# Tuning a minibinder against the ribonuclease VapC

A protein surface that mixes hydrocarbon, charge and exposed backbone poses an awkward chemical problem. Covering its greasy patches also strips water from nearby polar groups, which then need new partners. This site on the bacterial ribonuclease VapC is such a surface: leucines and a valine lie among acidic side chains and an arginine, beside a glycine-containing loop.

The target sequence: MIVVDASAMIEVLVGGDTDPALLDELTGDIAAPHVLDLEVLSVLRGLTLAGKLAPETADRALQEYFQLNIQRHSTALLAGRIWHLRYQFTAYDASYLALAEALGVPLITCDKKLAPPGHRAEVRLFPL

The starting minibinder, 63 residues long: MALSRREAREIQRRYGQVGYLAFSRLRERPPYRPRARSPEAFFASFPSPEAAYREYERLLRAQ

Modelled complex:
């Protein structure tokens, strides 16, 4: 099991040259905080409005995304840890870190902003 | 043609999430369409679900 963030999810949904090491991380069970849904929707919206993603590709990506088997976790159960991390991380970023800590599993990300120390999550940054 | 939720779950159980994405994307494209209309026949063509995903990306880059 791993925790995935929006950056890694978007790469898999609409990337064109995905790091094979990232694909290997996604062979098992996937967990995420509920906020992942809103972040995926927001990123796909932004790419589509900017003309960087064809609308039919975004529609397919959203359909695939909501058919993925993702174990979703409530913010309420993570809120204390998210709040503790507030001086270094946004609430969105801290939700992924807090979940990875709580489950004792790696966080898979393409966003180097999640790599700094200050938490107990194992962050695996892609591409390698 | 989108997969039903039941179909998607069965593929995910057997071939993982990456396998599901590859199958969903490739099963409607030549030469994979309509490979026996079964996931088993489709995945028999690849050494792994990840290989099927990379084949999709290869086809995108060839366009």
């Amino acid at each position: 099991m791993i925790v995935v963030d929006a950056s890694a999810m978007i790469e898999v949904l609409v990337g064109g040259d995905t790091d094979p090491a990232l694909l290997d991380e996604l062979t098992g069970d996937i967990a995420a905080p509920h906020v992942l849904d809103l972040e995926v929707l927001s990123v796909l919206r932004g790419l589509t409005l900017a003309g960087k993603l064809a609308p039919e590709t975004a529609d397919r990506a959203l359909q695939e995304y909501f058919q993925l088997n993702i174990q979703r976790h409530s913010t309420a159960l993570l809120a204390g840890r998210i709040w503790h991390l507030r001086y270094q991380f946004t609430a969105y970023d801290a939700s992924y870190l807090a979940l990875a800590e709580a489950l004792g599993v790696p966080l898979i990300t393409c966003d180097k902003k999640l790599a700094p120390p200050g938490h107990r999550a194992e962050v695996r940054l892609f591409p390698l | 043609m989108a997969l039903s939720r039941r179909e998607a779950r069965e593929i995910q159980r057997r071939y993982g999430q990456v396998g599901y994405l590859a199958f969903s994307r490739l099963r409607e494209r030549p030469p994979y369409r309509p490979r026996a209309r079964s996931p088993e026949a489709f995945f028999a063509s690849f050494p792994s679900p990840e290989a099927a995903y990379r084949e999709y990306e290869r086809l995108l880059r060839a366009q």

All structures and outcomes here are computed predictions, with nothing measured in the lab. A script chooses the edits, and each mutant is compared with the incumbent, the best design up to that point.

1. Tyr53→Asn replaces a ring in the binder's helix 5 that rests against the target's Val12 and Leu23 and hydrogen-bonds to the Val12 backbone. The mutant scores below the starting design, which remains the incumbent. The model cannot place it reliably on the target. Asparagine can form hydrogen bonds, but probably lacks the reach and nonpolar surface needed here.

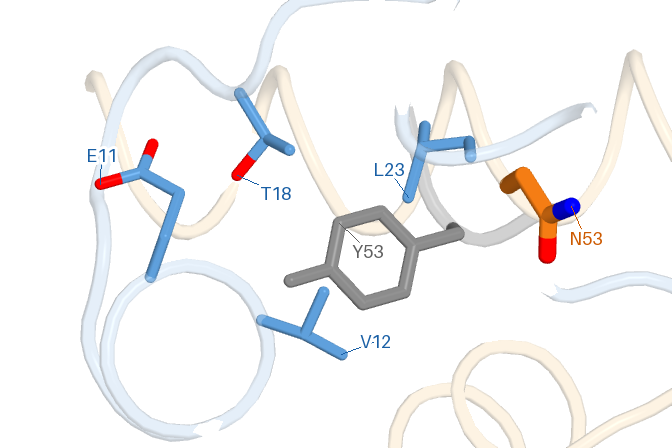
Tyr53→Asn overlaid on the incumbent's pose, with the old side chain in gray, the new one in orange, and target residues Glu11, Val12, Thr18 and Leu23 in blue. Throughout, dashed lines are the polar contacts of just the one model drawn; the text counts only contacts that most of the models share.

2. Gln12→Phe changes a helix 1 side chain that hydrogen-bonds to the backbone of the target's Gln67. The edit is predicted to diminish binding and is dropped. No dependable binding geometry emerges. A phenyl ring cannot donate that hydrogen bond, and its bulk may also be hard to accommodate.

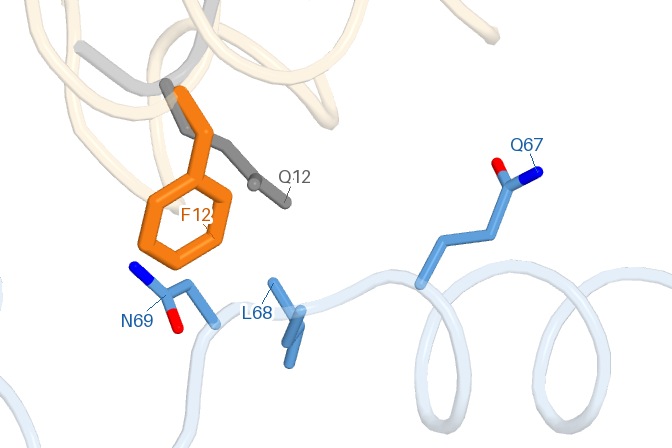
Gln12→Phe overlaid on the incumbent's pose, beside target residues Gln67, Leu68 and Asn69.

3. Arg25→Leu alters helix 2, where the arginine forms a salt bridge with the target's Glu64, hydrogen-bonds to the backbone of its Val12 and Leu13, and lies against its like-charged Arg60. The change is predicted to destabilize the complex, so arginine stays. The mutant's placement is uncertain, but losing the polar interactions likely costs more than any relief from charge repulsion.

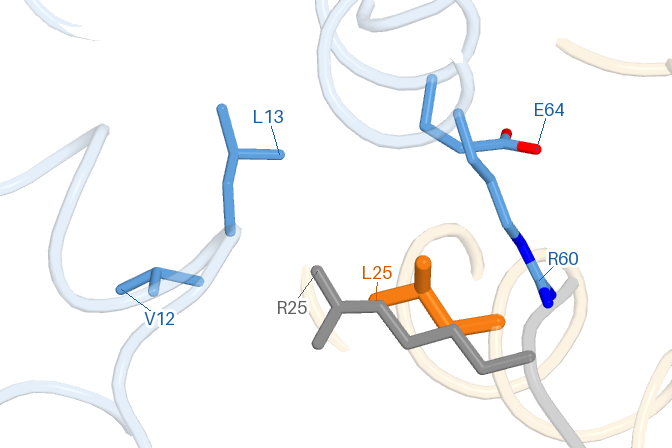
Arg25→Leu with target residues Val12, Leu13, Arg60 and Glu64.

4. Pro34→Ala falls in helix 3, where the proline has no persistent contact with the target. The mutant scores above the incumbent and takes its place. Alanine makes no lasting contact either, so the interface does not explain the gain. An effect on the binder's own fold is possible, since alanine generally suits helices better than proline does.

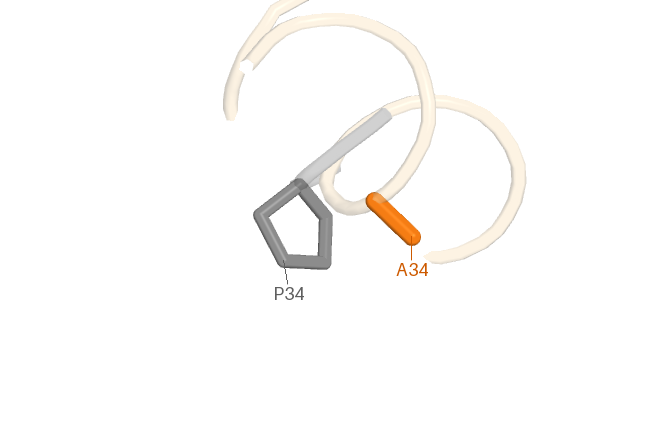
Pro34→Ala, with no target residue near enough to be drawn.

5. Tyr53→Gly removes the side chain that lies on the target's Val12 and Leu23 and bonds to the Val12 backbone. It is predicted to diminish binding sharply and is discarded. The model finds no convincing arrangement of the pair. As with asparagine, the ring's packing and reach are presumably missed, and glycine may also loosen helix 5.

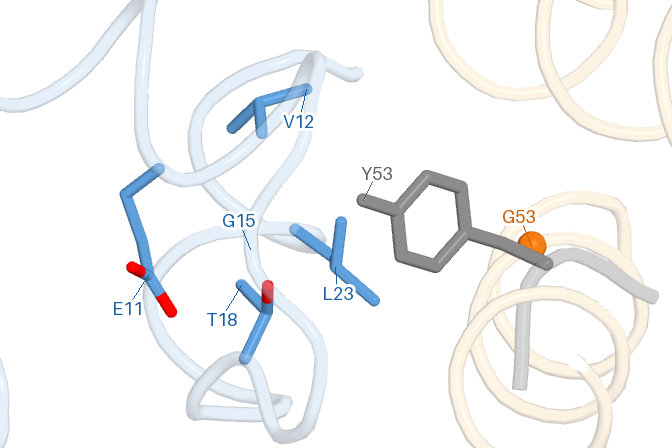
Tyr53→Gly with target residues Glu11, Val12, Gly15, Thr18 and Leu23.

6. Tyr20→Leu swaps out a helix 2 ring that sits against the target's Glu64, Gln67 and Leu68 and hydrogen-bonds to Gln67. This mutant scores far below the incumbent, and tyrosine is retained. Its bound position is unresolved. Leucine is hydrophobic, but probably cannot stand in for a broad, flat ring with a polar tip.

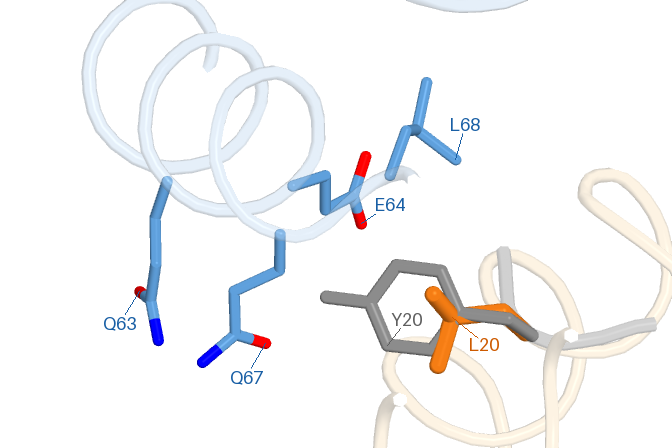
Tyr20→Leu overlaid on the incumbent's pose, with target residues Gln63, Glu64, Gln67 and Leu68.

7. Glu57→Arg reverses a charge in helix 5. The glutamate lies along the target's loop at Gly16, Asp17 and Thr18, hydrogen-bonding to the loop backbone and the Thr18 side chain. Predicted binding is essentially unchanged, and the incumbent stands. The binder shifts, with arginine touching the target's Pro20 and forming a salt bridge with Asp24. Elsewhere, the binder's Arg9 and Gln17 lose their packing against target Asn69, and its Val18 leaves target Leu23. These losses plausibly cancel the gain.

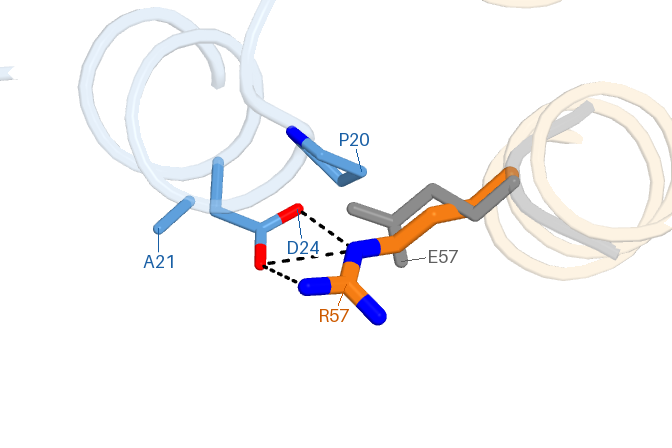
Glu57→Arg with the old binder overlaid on the new pose, near target residues Pro20, Ala21 and Asp24.

8. Tyr56→Glu changes a helix 5 residue that, in the incumbent, only grazes the target's Arg60. The edit is predicted to destabilize the complex and is not kept. An acid might seem a natural partner for arginine, yet no trustworthy docked structure results. So slight a contact hardly explains this; the ring may help support the binder's own structure.

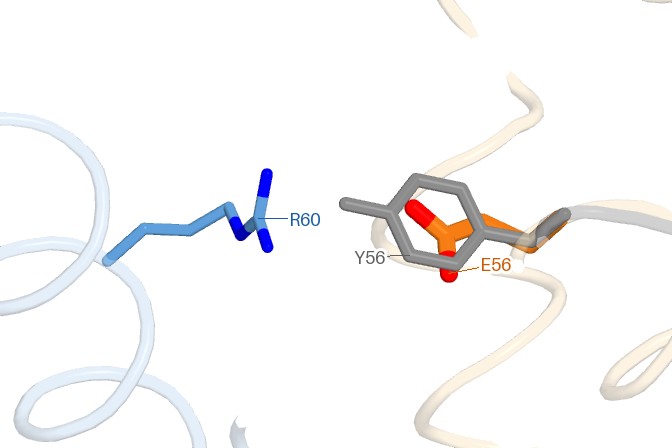
Tyr56→Glu beside the target's Arg60.

9. Tyr20→Arg exchanges the ring covering the target's Glu64, Gln67 and Leu68 for a long, positively charged side chain. The mutant scores far below the incumbent and is set aside. Its position on the target is too uncertain to interpret. With both leucine and arginine faring badly, the likely requirement is tyrosine's particular combination of shape and hydrogen bonding.

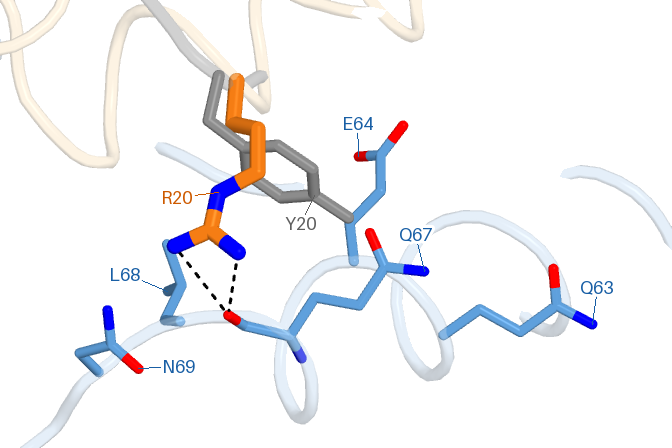
Tyr20→Arg with target residues Gln63, Glu64, Gln67, Leu68 and Asn69.

10. Gln17→Asn shortens a helix 2 amide that touches the target's Ile30, Leu68 and Asn69 and hydrogen-bonds to the Asn69 backbone. The edit is predicted to boost binding and joins Ala34 in the incumbent. Asparagine gives up Ile30 but preserves the other interactions. The binder's Gln12 now meets target Leu68, while its Arg9 loses target Asn69. Making the same bond with a shorter, less flexible side chain may cost less conformational freedom.

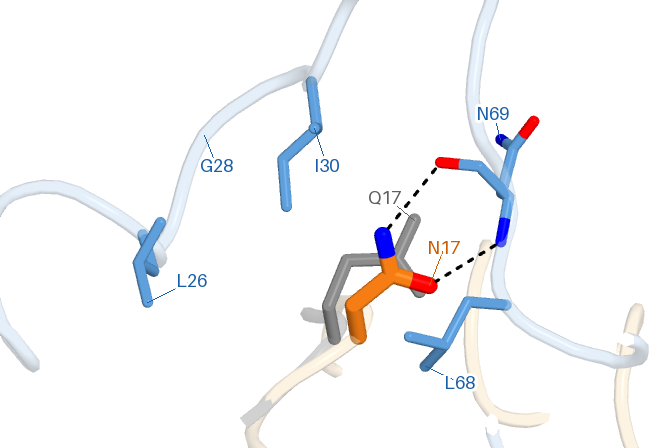
Gln17→Asn with target residues Leu26, Gly28, Ile30, Leu68 and Asn69.

11. Glu57→Gln neutralizes the side chain that lies against the target's Gly16, Asp17 and Thr18 and hydrogen-bonds to Thr18. It is predicted to stabilize the complex greatly and is carried forward. Glutamine keeps the bonds to Thr18 and adds one to the backbone of target Gly15. The likely advantage is that an amide can donate to a backbone carbonyl, as a carboxylate cannot, while bringing no negative charge near Asp17. More distant changes may matter too: the binder's Ser24 and Glu28 engage target Arg60 and its Val18 reaches Thr27, although its Tyr20 and Arg25 lose hydrogen bonds to target Gln67 and Val12, respectively.

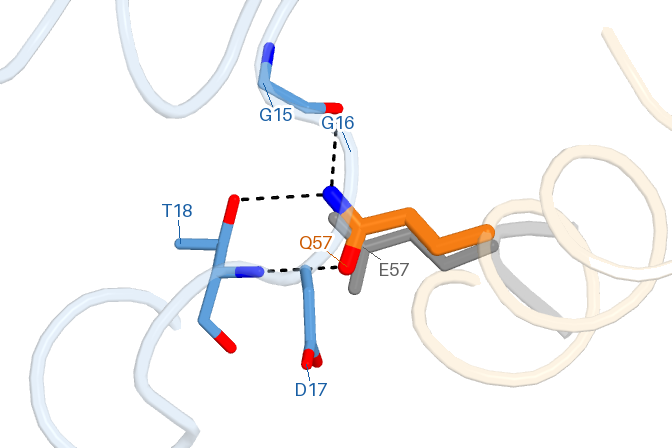
Glu57→Gln with target residues Gly15, Gly16, Asp17 and Thr18.

12. Gln57→Arg puts a positive charge in place of the amide bonded to the target's Gly15 and Thr18. The mutant scores far below the incumbent, so glutamine stays. Arginine still bonds to the Gly15 backbone and touches Gly16, but loses Thr18. The binder's Arg9, Glu50 and Arg54 also lose contacts. Arginine thus matches glutamate in mutant 7 and trails glutamine here, suggesting that the amide's fit to the loop matters beyond simply removing a negative charge.

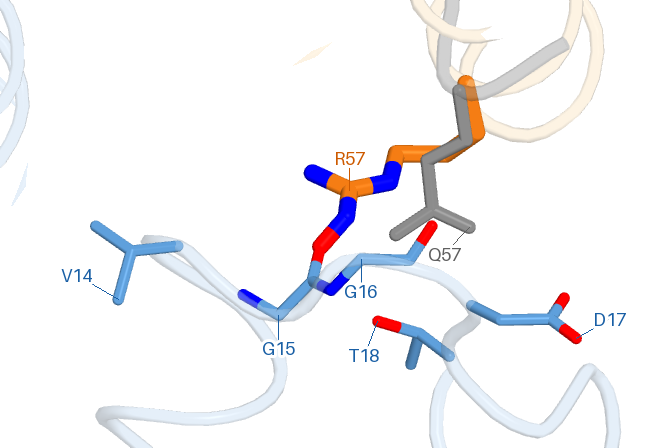
Gln57→Arg with the target's Val14 through Thr18.

13. Leu21→Met trades a branched helix 2 side chain, nestled against the target's Glu64 and Leu68, for a longer, unbranched one. The swap is predicted to diminish binding severely and is rejected. Methionine keeps Leu68 but touches target Val12 instead of Glu64. Some contacts appear elsewhere, while the binder's Val18 loses target Leu23 and Thr27 and its Ser24 loses the bond to Arg60. Leucine's shape may be what seats helix 2 along its length.

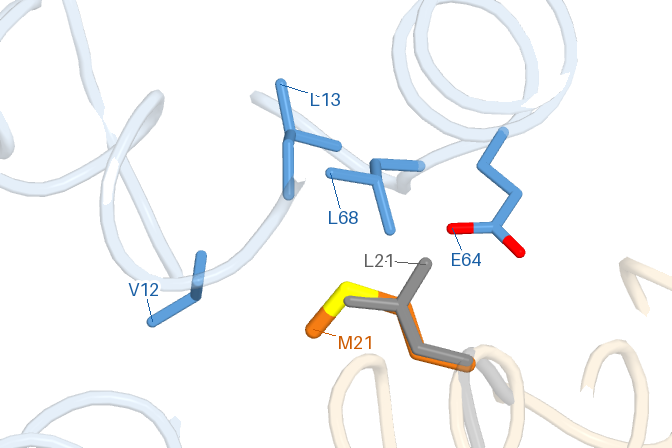
Leu21→Met with target residues Val12, Leu13, Glu64 and Leu68.

14. Glu28→Asp shortens a binder loop residue that forms a salt bridge with the target's Arg60. The mutant scores about level with the incumbent, which is retained. Aspartate has no consistent contact with the target, so the bridge apparently contributes little, as is common for ion pairs exposed to water.

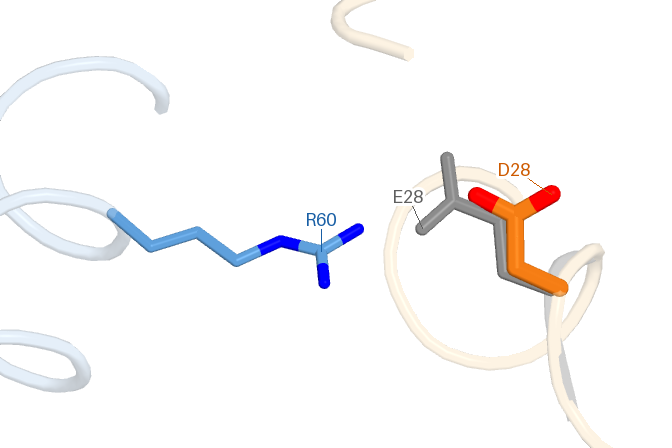
Glu28→Asp with the target's Arg60.

15. Ser24→Val edits a helix 2 residue that hydrogen-bonds to the target's Glu64 through its hydroxyl and to Arg60 through its backbone. Predicted binding holds steady, and serine stays. Valine retains the backbone bond and leans against Glu64, while other contacts come and go. The new packing seems to compensate for what is lost.

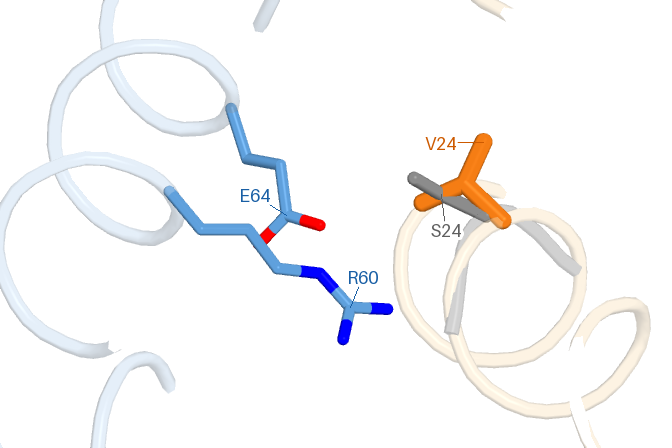
Ser24→Val with target residues Arg60 and Glu64.

16. Val18→Glu introduces an acid where helix 2 meets the target's Leu23, Leu26 and Thr27. The edit is predicted to destabilize the complex strongly and goes no further. The model settles on no credible bound structure. Pressing a carboxylate against leucines would probably strip away its water without supplying a countercharge.

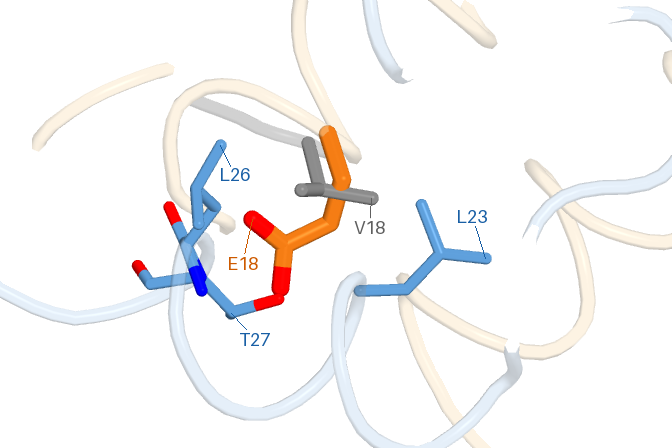
Val18→Glu overlaid on the incumbent's pose, with target residues Leu23, Leu26 and Thr27.

17. Glu50→Thr replaces a helix 5 acid that touches the target's Leu23, hydrogen-bonds to Thr27 and sits against the like-charged Asp24. The mutant is predicted to boost binding and becomes the incumbent. Threonine fits against target Pro20 and Leu23 and hydrogen-bonds to the side chain and backbone of Asp24, while the binder's Pro49 settles onto Thr27. The gain probably comes from turning a repulsive pairing into an attractive one.

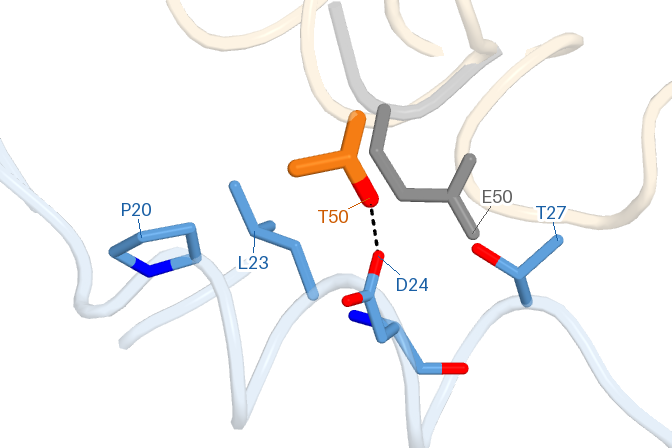
Glu50→Thr with target residues Pro20, Leu23, Asp24 and Thr27.

18. Val18→Ile adds a carbon to the side chain facing the target's Leu23, Leu26 and Thr27. The mutant scores on a par with the incumbent, so valine remains. Isoleucine touches the same residues. Taken with the glutamate result, this suggests that the patch needs nonpolar character but offers no reward for the extra bulk.

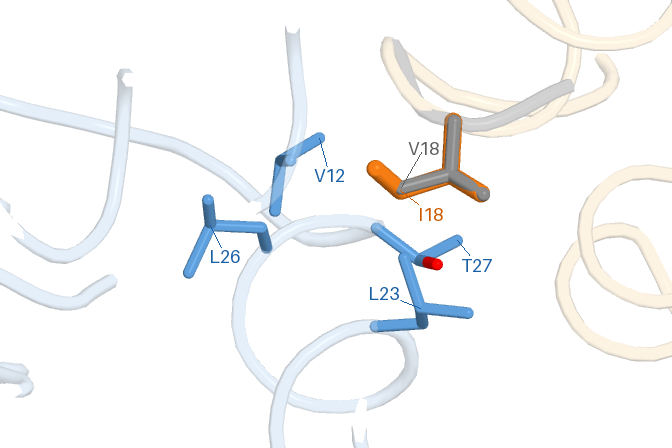
Val18→Ile with target residues Val12, Leu23, Leu26 and Thr27.

The best design overall is mutant 17, which carries Gln17→Asn + Pro34→Ala + Glu50→Thr + Glu57→Gln. It scores far above the starting design, and its interface is predicted with confidence.

Its sequence: MALSRREAREIQRRYGNVGYLAFSRLRERPPYRARARSPEAFFASFPSPTAAYREYQRLLRAQ

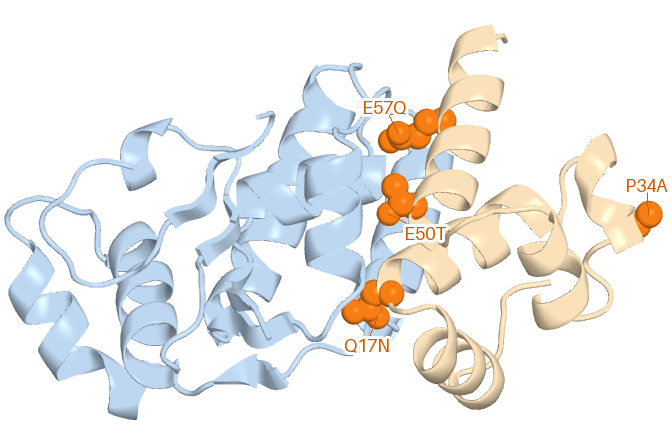
The final complex, with the target in pale blue, the binder in pale orange and the side chains that differ from the start as orange spheres.

What does VapC want from a binder? The predictions favor a core of well-fitted nonpolar and aromatic side chains. On the binder's helix 2, that means valine or isoleucine at 18 against the target's Leu23 and Leu26, with Tyr20 and Leu21 over the target's Glu64 and Leu68. On helix 5, it means Tyr53, spanning target Leu23 and the Val12 backbone.

Around that core, they favor polar groups that reach the target's backbone: binder Gln12 to Gln67, Asn17 to Asn69, and Arg25 to Leu13, with a salt bridge to Glu64 as well. Near the target's acidic Asp17 and Asp24, neutral hydrogen-bond donors do best among the residues tried, namely glutamine at binder position 57 and threonine at 50. Binder positions 24 and 28 tolerate the substitutions tested, while Ala34 and Tyr56 are preferred for reasons the contacts leave open.

The predictions argue against replacing the interface tyrosines, trading Gln12 or Arg25 for hydrocarbon, placing acids against the target's leucines or aspartates, and assuming that methionine can stand in for Leu21.